Side-chain swaps in a nanobody directed at a DUF1059 domain-containing protein

The site considered on this DUF1059 domain-containing protein poses a problem of mixed chemistry. Its mostly helical surface sets methionines and aromatic rings among lysines and acids, so a binder has to cover nonpolar groups without stranding the neighbouring charges away from water. All structures and effects on binding described here are computed, and none is measured.

The target sequence is: MKTMTCKELGGQCDQELSAESWDEMVKVMTKHVMEKHPDVAKEMEKMHKQDPQKWGKEMKPKWNAAPDL

The binder is a nanobody (VHH), numbered sequentially rather than by an antibody scheme, and it starts as: EVQLVESGGGLVQPGGSLRLSCAASGFTSPPDYMAWYRQAPGKGRELVAGILDGGRTTYADSVKGRFTISRDNAKNTLYLQMNSLRPEDTAVYYCAAFQSDPRTDEISFHWGQGTLVTVSS

In the first round, the F109L variant in CDR3 is predicted to bind about as well as the start, which remains the running best. The phenylalanine lies against target T30, M34, M44, E45 and H48, whereas leucine keeps only E45. The contacts do not explain why so much can be lost at so little cost.

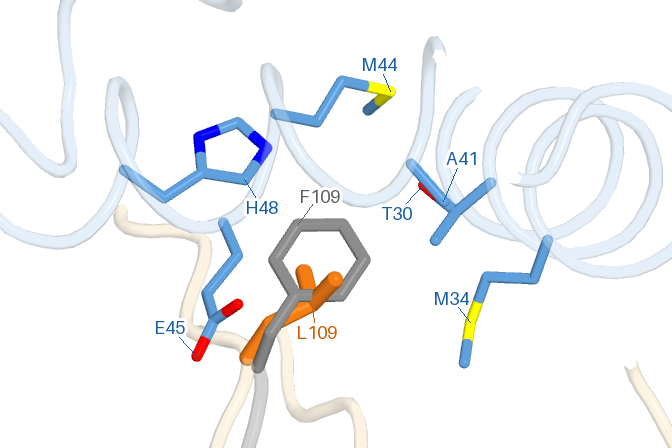
F109L beside target T30, M34, A41, M44, E45 and H48, with the old side chain gray, the new one orange and target residues blue. These views use one predicted model apiece and draw its polar contacts as dashes; the description keeps to bonds found in a majority of the models.

Where D32E+T58H+I107S is made, predicted affinity slips, and the swaps are dropped. Originally, binder D32 forms a salt bridge with target K27, binder T58 hydrogen-bonds to target E35, and binder I107 nestles against target V26, H48 and W55. The variant cannot be placed reliably, and no single swap can be blamed.

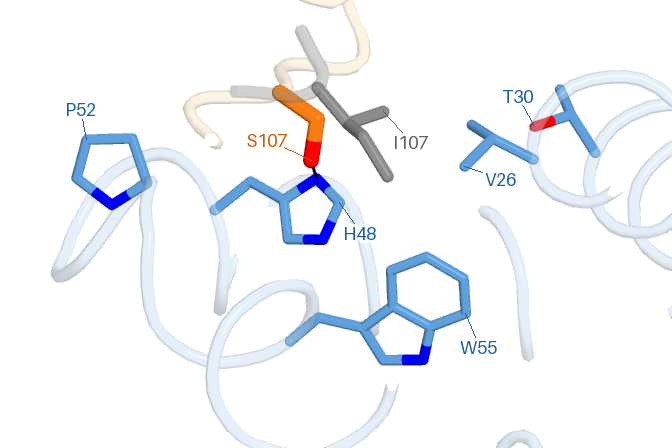
I107S with target V26, T30, H48, P52 and W55.

For Y33F+F98K+E106N, the computed effect is unfavorable, so the start stands. The binding geometry is again uncertain. Plausibly it hurts to remove the hydroxyl that binder Y33 offers target E35, or to put a positive charge where binder F98 meets target K27 and T30. Binder E106, which touches target P52 and Q53, may also contribute.

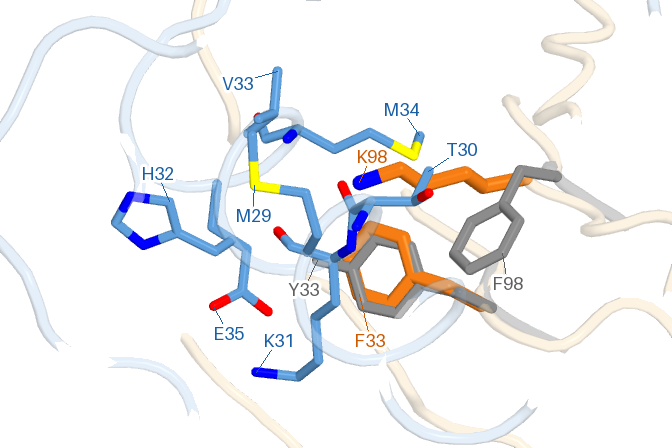
F98K and Y33F, laid onto the earlier design's pose, with target M29, T30, K31, H32, V33, M34 and E35.

The R56Y variant in CDR2 is expected to be about as able to bind as the running best, and is not kept. Neither side chain holds a lasting contact with the target, which fits the outcome, although binder F98 loses touch with target K27.

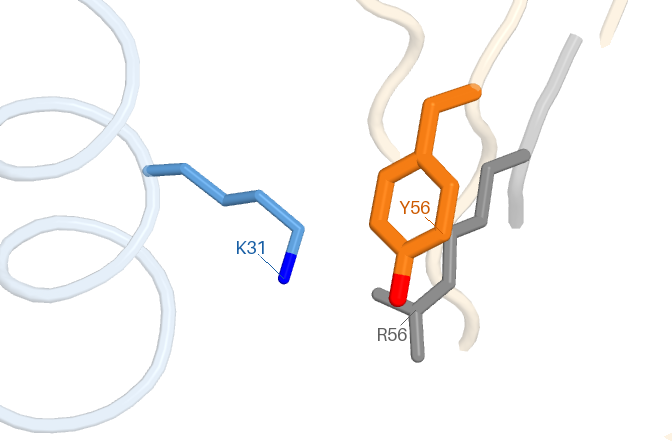
R56Y with target K31.

With F98H+I107S+F109Q, modelled affinity falls, and the variant is set aside. Three hydrophobic CDR3 side chains, which together cover target residues including V26, T30, M34 and W55, all become polar. No dependable complex emerges, so lost nonpolar packing is only a likely explanation.

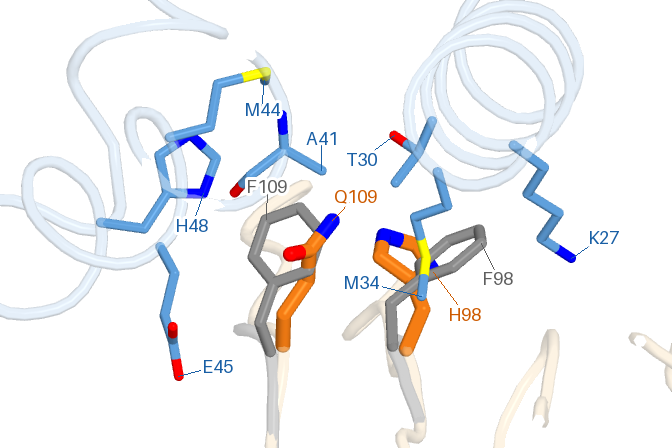
F109Q and F98H, superposed on the earlier design's pose, with target K27, T30, M34, A41, M44, E45 and H48.

The next round makes L52D in CDR2, and its predicted effect is favorable. Leucine merely rests against target K31, while aspartate forms a salt bridge with it. Binder W111 also gains contact with target K42. Pairing the lysine's charge appears more valuable than covering its side chain, and this variant becomes the running best.

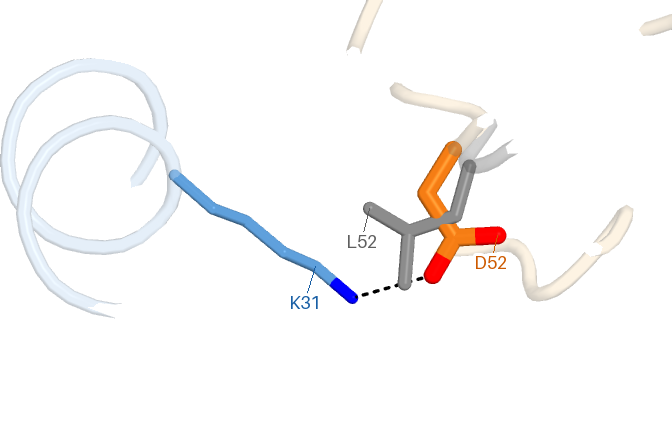
L52D with target K31.

On this background, F109T is predicted to leave binding much as it was, and is not adopted. Threonine gives up the ring's broad packing but hydrogen-bonds to target H48. That bond may compensate, although leucine is tolerated without it.

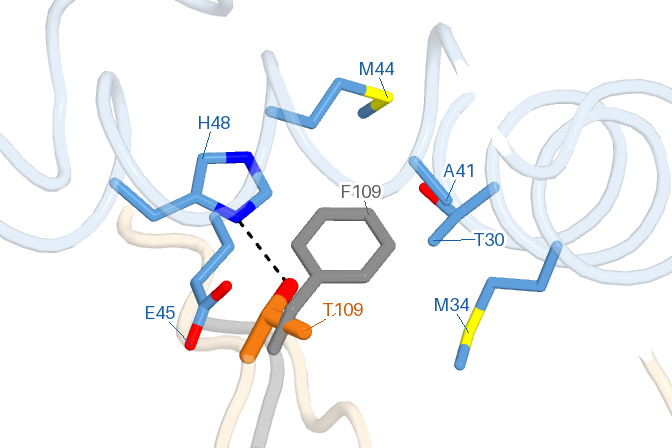
F109T with target T30, M34, A41, M44, E45 and H48.

Where G54S+R56S+T58S is made in CDR2, computed affinity is roughly preserved, and the running best stays. Binder position 54 has no stable contact either way. R56S removes a positive charge near target K31, and binder S58 retains the hydrogen bond to target E35, suggesting that the hydroxyl is the useful part of threonine here.

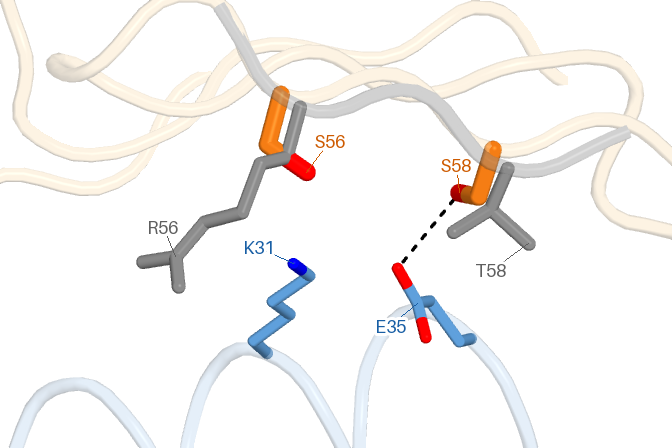
T58S and R56S with target K31 and E35.

For S108H in CDR3, the modelled effect is strongly favorable, and the swap is carried forward. Serine has no consistent partner, but the larger histidine ring reaches P52 in a target loop. Binder W111 also gains a hydrogen bond to the backbone of target A41, while binder F109 leaves target T30. Aromatic rings often sit well against proline, which may account for part of the gain.

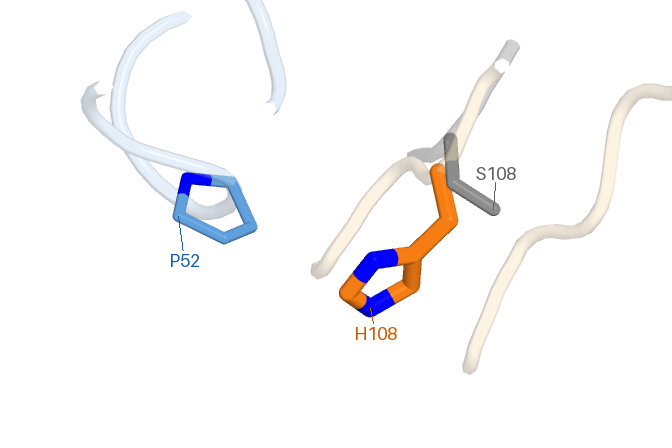
S108H with target P52.

The T28G+S100Y+T104R variant is predicted to be better able to bind, and becomes the running best. Binder S100 only grazes target V26 and K27, whereas tyrosine lies against both and against target D23, to which it also hydrogen-bonds. Binder position 28 still lacks a regular partner, and position 104 keeps its backbone hydrogen bond to target Q53. Some contacts disappear, including the salt bridge from binder D105 to target K60. The tyrosine offers a plausible explanation, but this round cannot separate the three swaps.

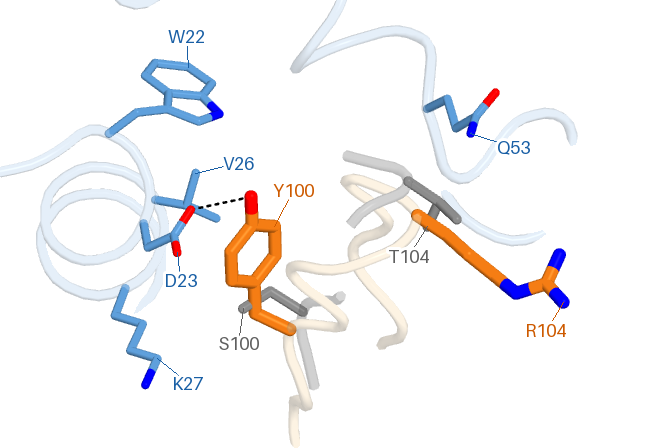
S100Y and T104R with target W22, D23, V26, K27 and Q53.

With F98S in CDR3, expected affinity drops sharply, so phenylalanine stays. Its ring spans target K27, T30 and M34, while serine scarcely reaches the latter two. Binder W111 also loses its hydrogen bonds to the backbone of target A41 and K42. The ring probably both covers this helix and helps seat the surrounding interface.

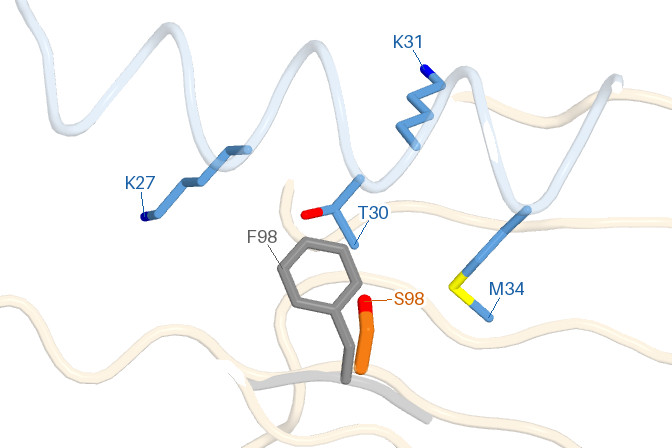
F98S with target K27, T30, K31 and M34.

The computed effect of I107V, also in CDR3, is unfavorable, and isoleucine is retained. Valine preserves the backbone hydrogen bond with target P52 and the contact with target H48, but no longer reaches target V26 or W55. One carbon atom thus seems to matter in filling this hydrophobic patch.

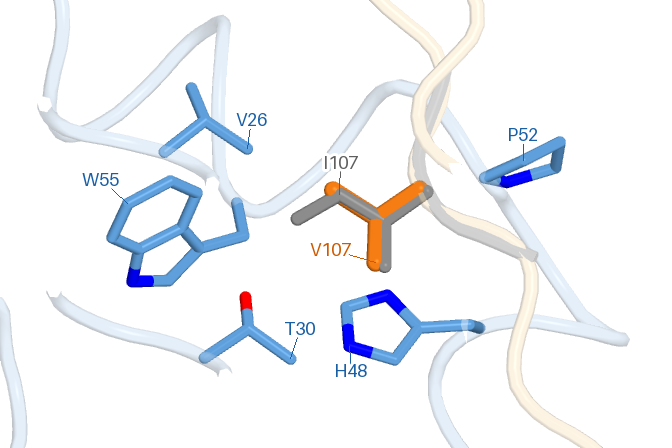
I107V with target V26, T30, H48, P52 and W55.

The Y100H variant is modelled as about equally able to bind, and tyrosine remains. Histidine still lies against target D23 and V26 but loses the hydrogen bond and the contact with target K27, which instead pairs with binder D53. A ring may matter more here than the hydroxyl.

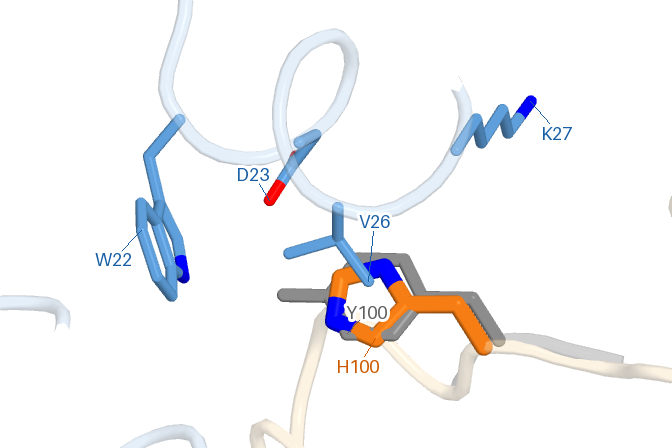
Y100H with target W22, D23, V26 and K27.

Where F109N is made, predicted affinity falls steeply, and the swap is discarded. Asparagine keeps target E45 and hydrogen-bonds to target H48, but abandons target M34 and M44. Leucine and threonine shed those methionine contacts without penalty in earlier backgrounds, so that loss alone is insufficient. The difference may lie in the binder's framework, where R45 now loses target K42 and W111 loses its bonds to the target backbone.

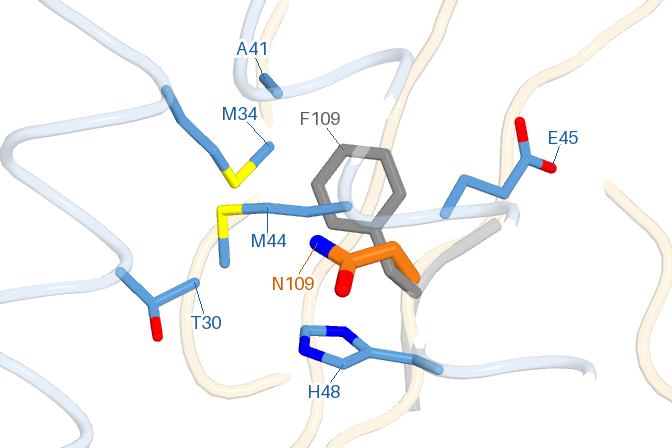
F109N with target T30, M34, A41, M44, E45 and H48.

For A35F in CDR1, the modelled effect is strongly unfavorable, and alanine stays. Phenylalanine makes fuller contact with target M34, but binder Y33 loses both that methionine and target E35, including its hydrogen bond. The added bulk apparently displaces a useful neighbour.

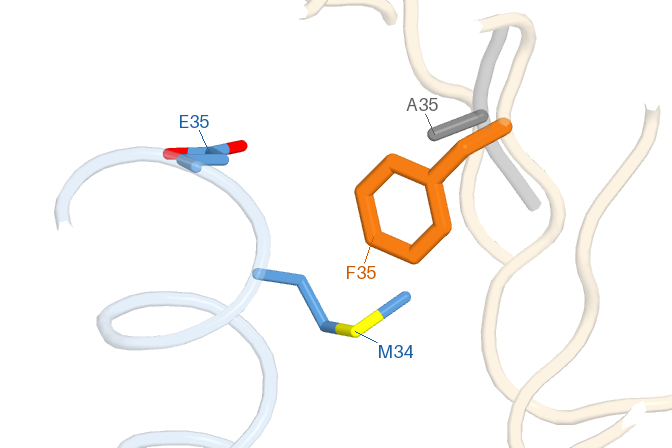
A35F with target M34 and E35.

The Y100P+E106H+F109N variant is predicted to be far less able to bind, and is not pursued. Proline forfeits nearly all the tyrosine's contacts, binder H106 hydrogen-bonds to target H48 and the backbone of P52, and binder N109 meets target M34 and the backbone of A41. The whole nanobody shifts, and its T58 loses the bond to target E35. Since F109N alone is very costly, the part played by the other swaps is unclear.

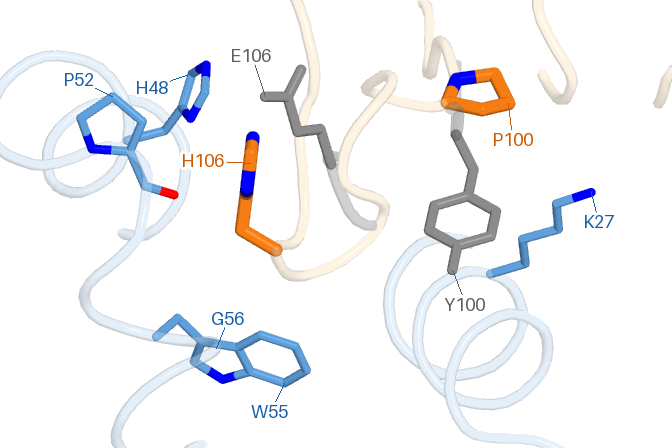
E106H and Y100P, with the old binder laid onto the new pose, beside target K27, H48, P52, W55 and G56.

With P102H in CDR3, computed affinity holds about level, leaving the running best unchanged. Histidine settles against target D23, which proline only brushes, and binder Y100 gains a hydrogen bond to target W22. These extra contacts bring no evident benefit.

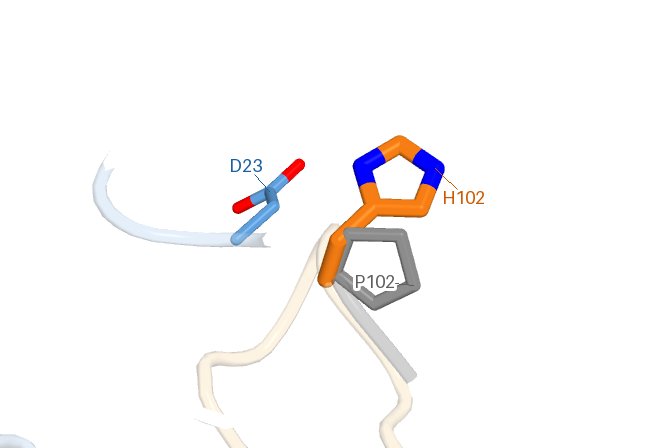
P102H with target D23.

The best design overall therefore carries T28G+L52D+S100Y+T104R+S108H. It is predicted to bind far better than the start, with a confidently modelled interface, and its sequence is: EVQLVESGGGLVQPGGSLRLSCAASGFGSPPDYMAWYRQAPGKGRELVAGIDDGGRTTYADSVKGRFTISRDNAKNTLYLQMNSLRPEDTAVYYCAAFQYDPRRDEIHFHWGQGTLVTVSS

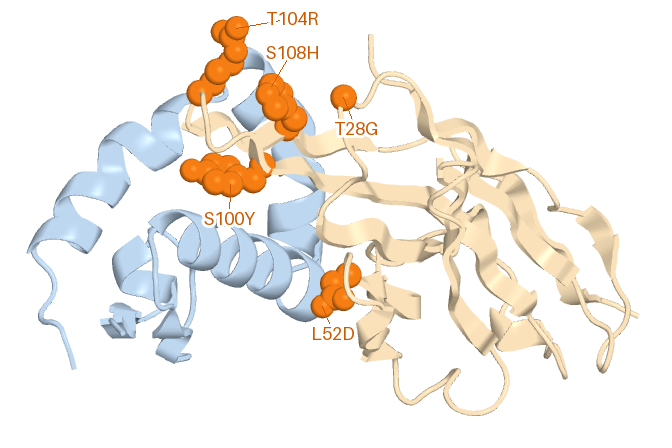
The whole final complex, with the target pale blue, the binder pale orange and side chains that differ from the start as orange spheres.

Taken together, the predictions favor a hydrophobic CDR3 centre bordered by matched polar groups. Binder position 98 calls for a large nonpolar ring over target T30 and M34, and position 107 for the full reach of isoleucine toward target V26 and W55. Histidine at binder 108 suits target P52, and tyrosine or histidine at 100 suits target D23 and V26. At the charged border, the models prefer aspartate at binder 52 opposite target K31, with hydroxyls retained at binder 33 and 58 for target E35. Binder positions 56 and 102 appear permissive, and 109 accepts leucine or threonine in the backgrounds tested. The changes to avoid, on these predictions, are shrinking binder 98 or 107, placing asparagine at 109, and adding bulk at 35.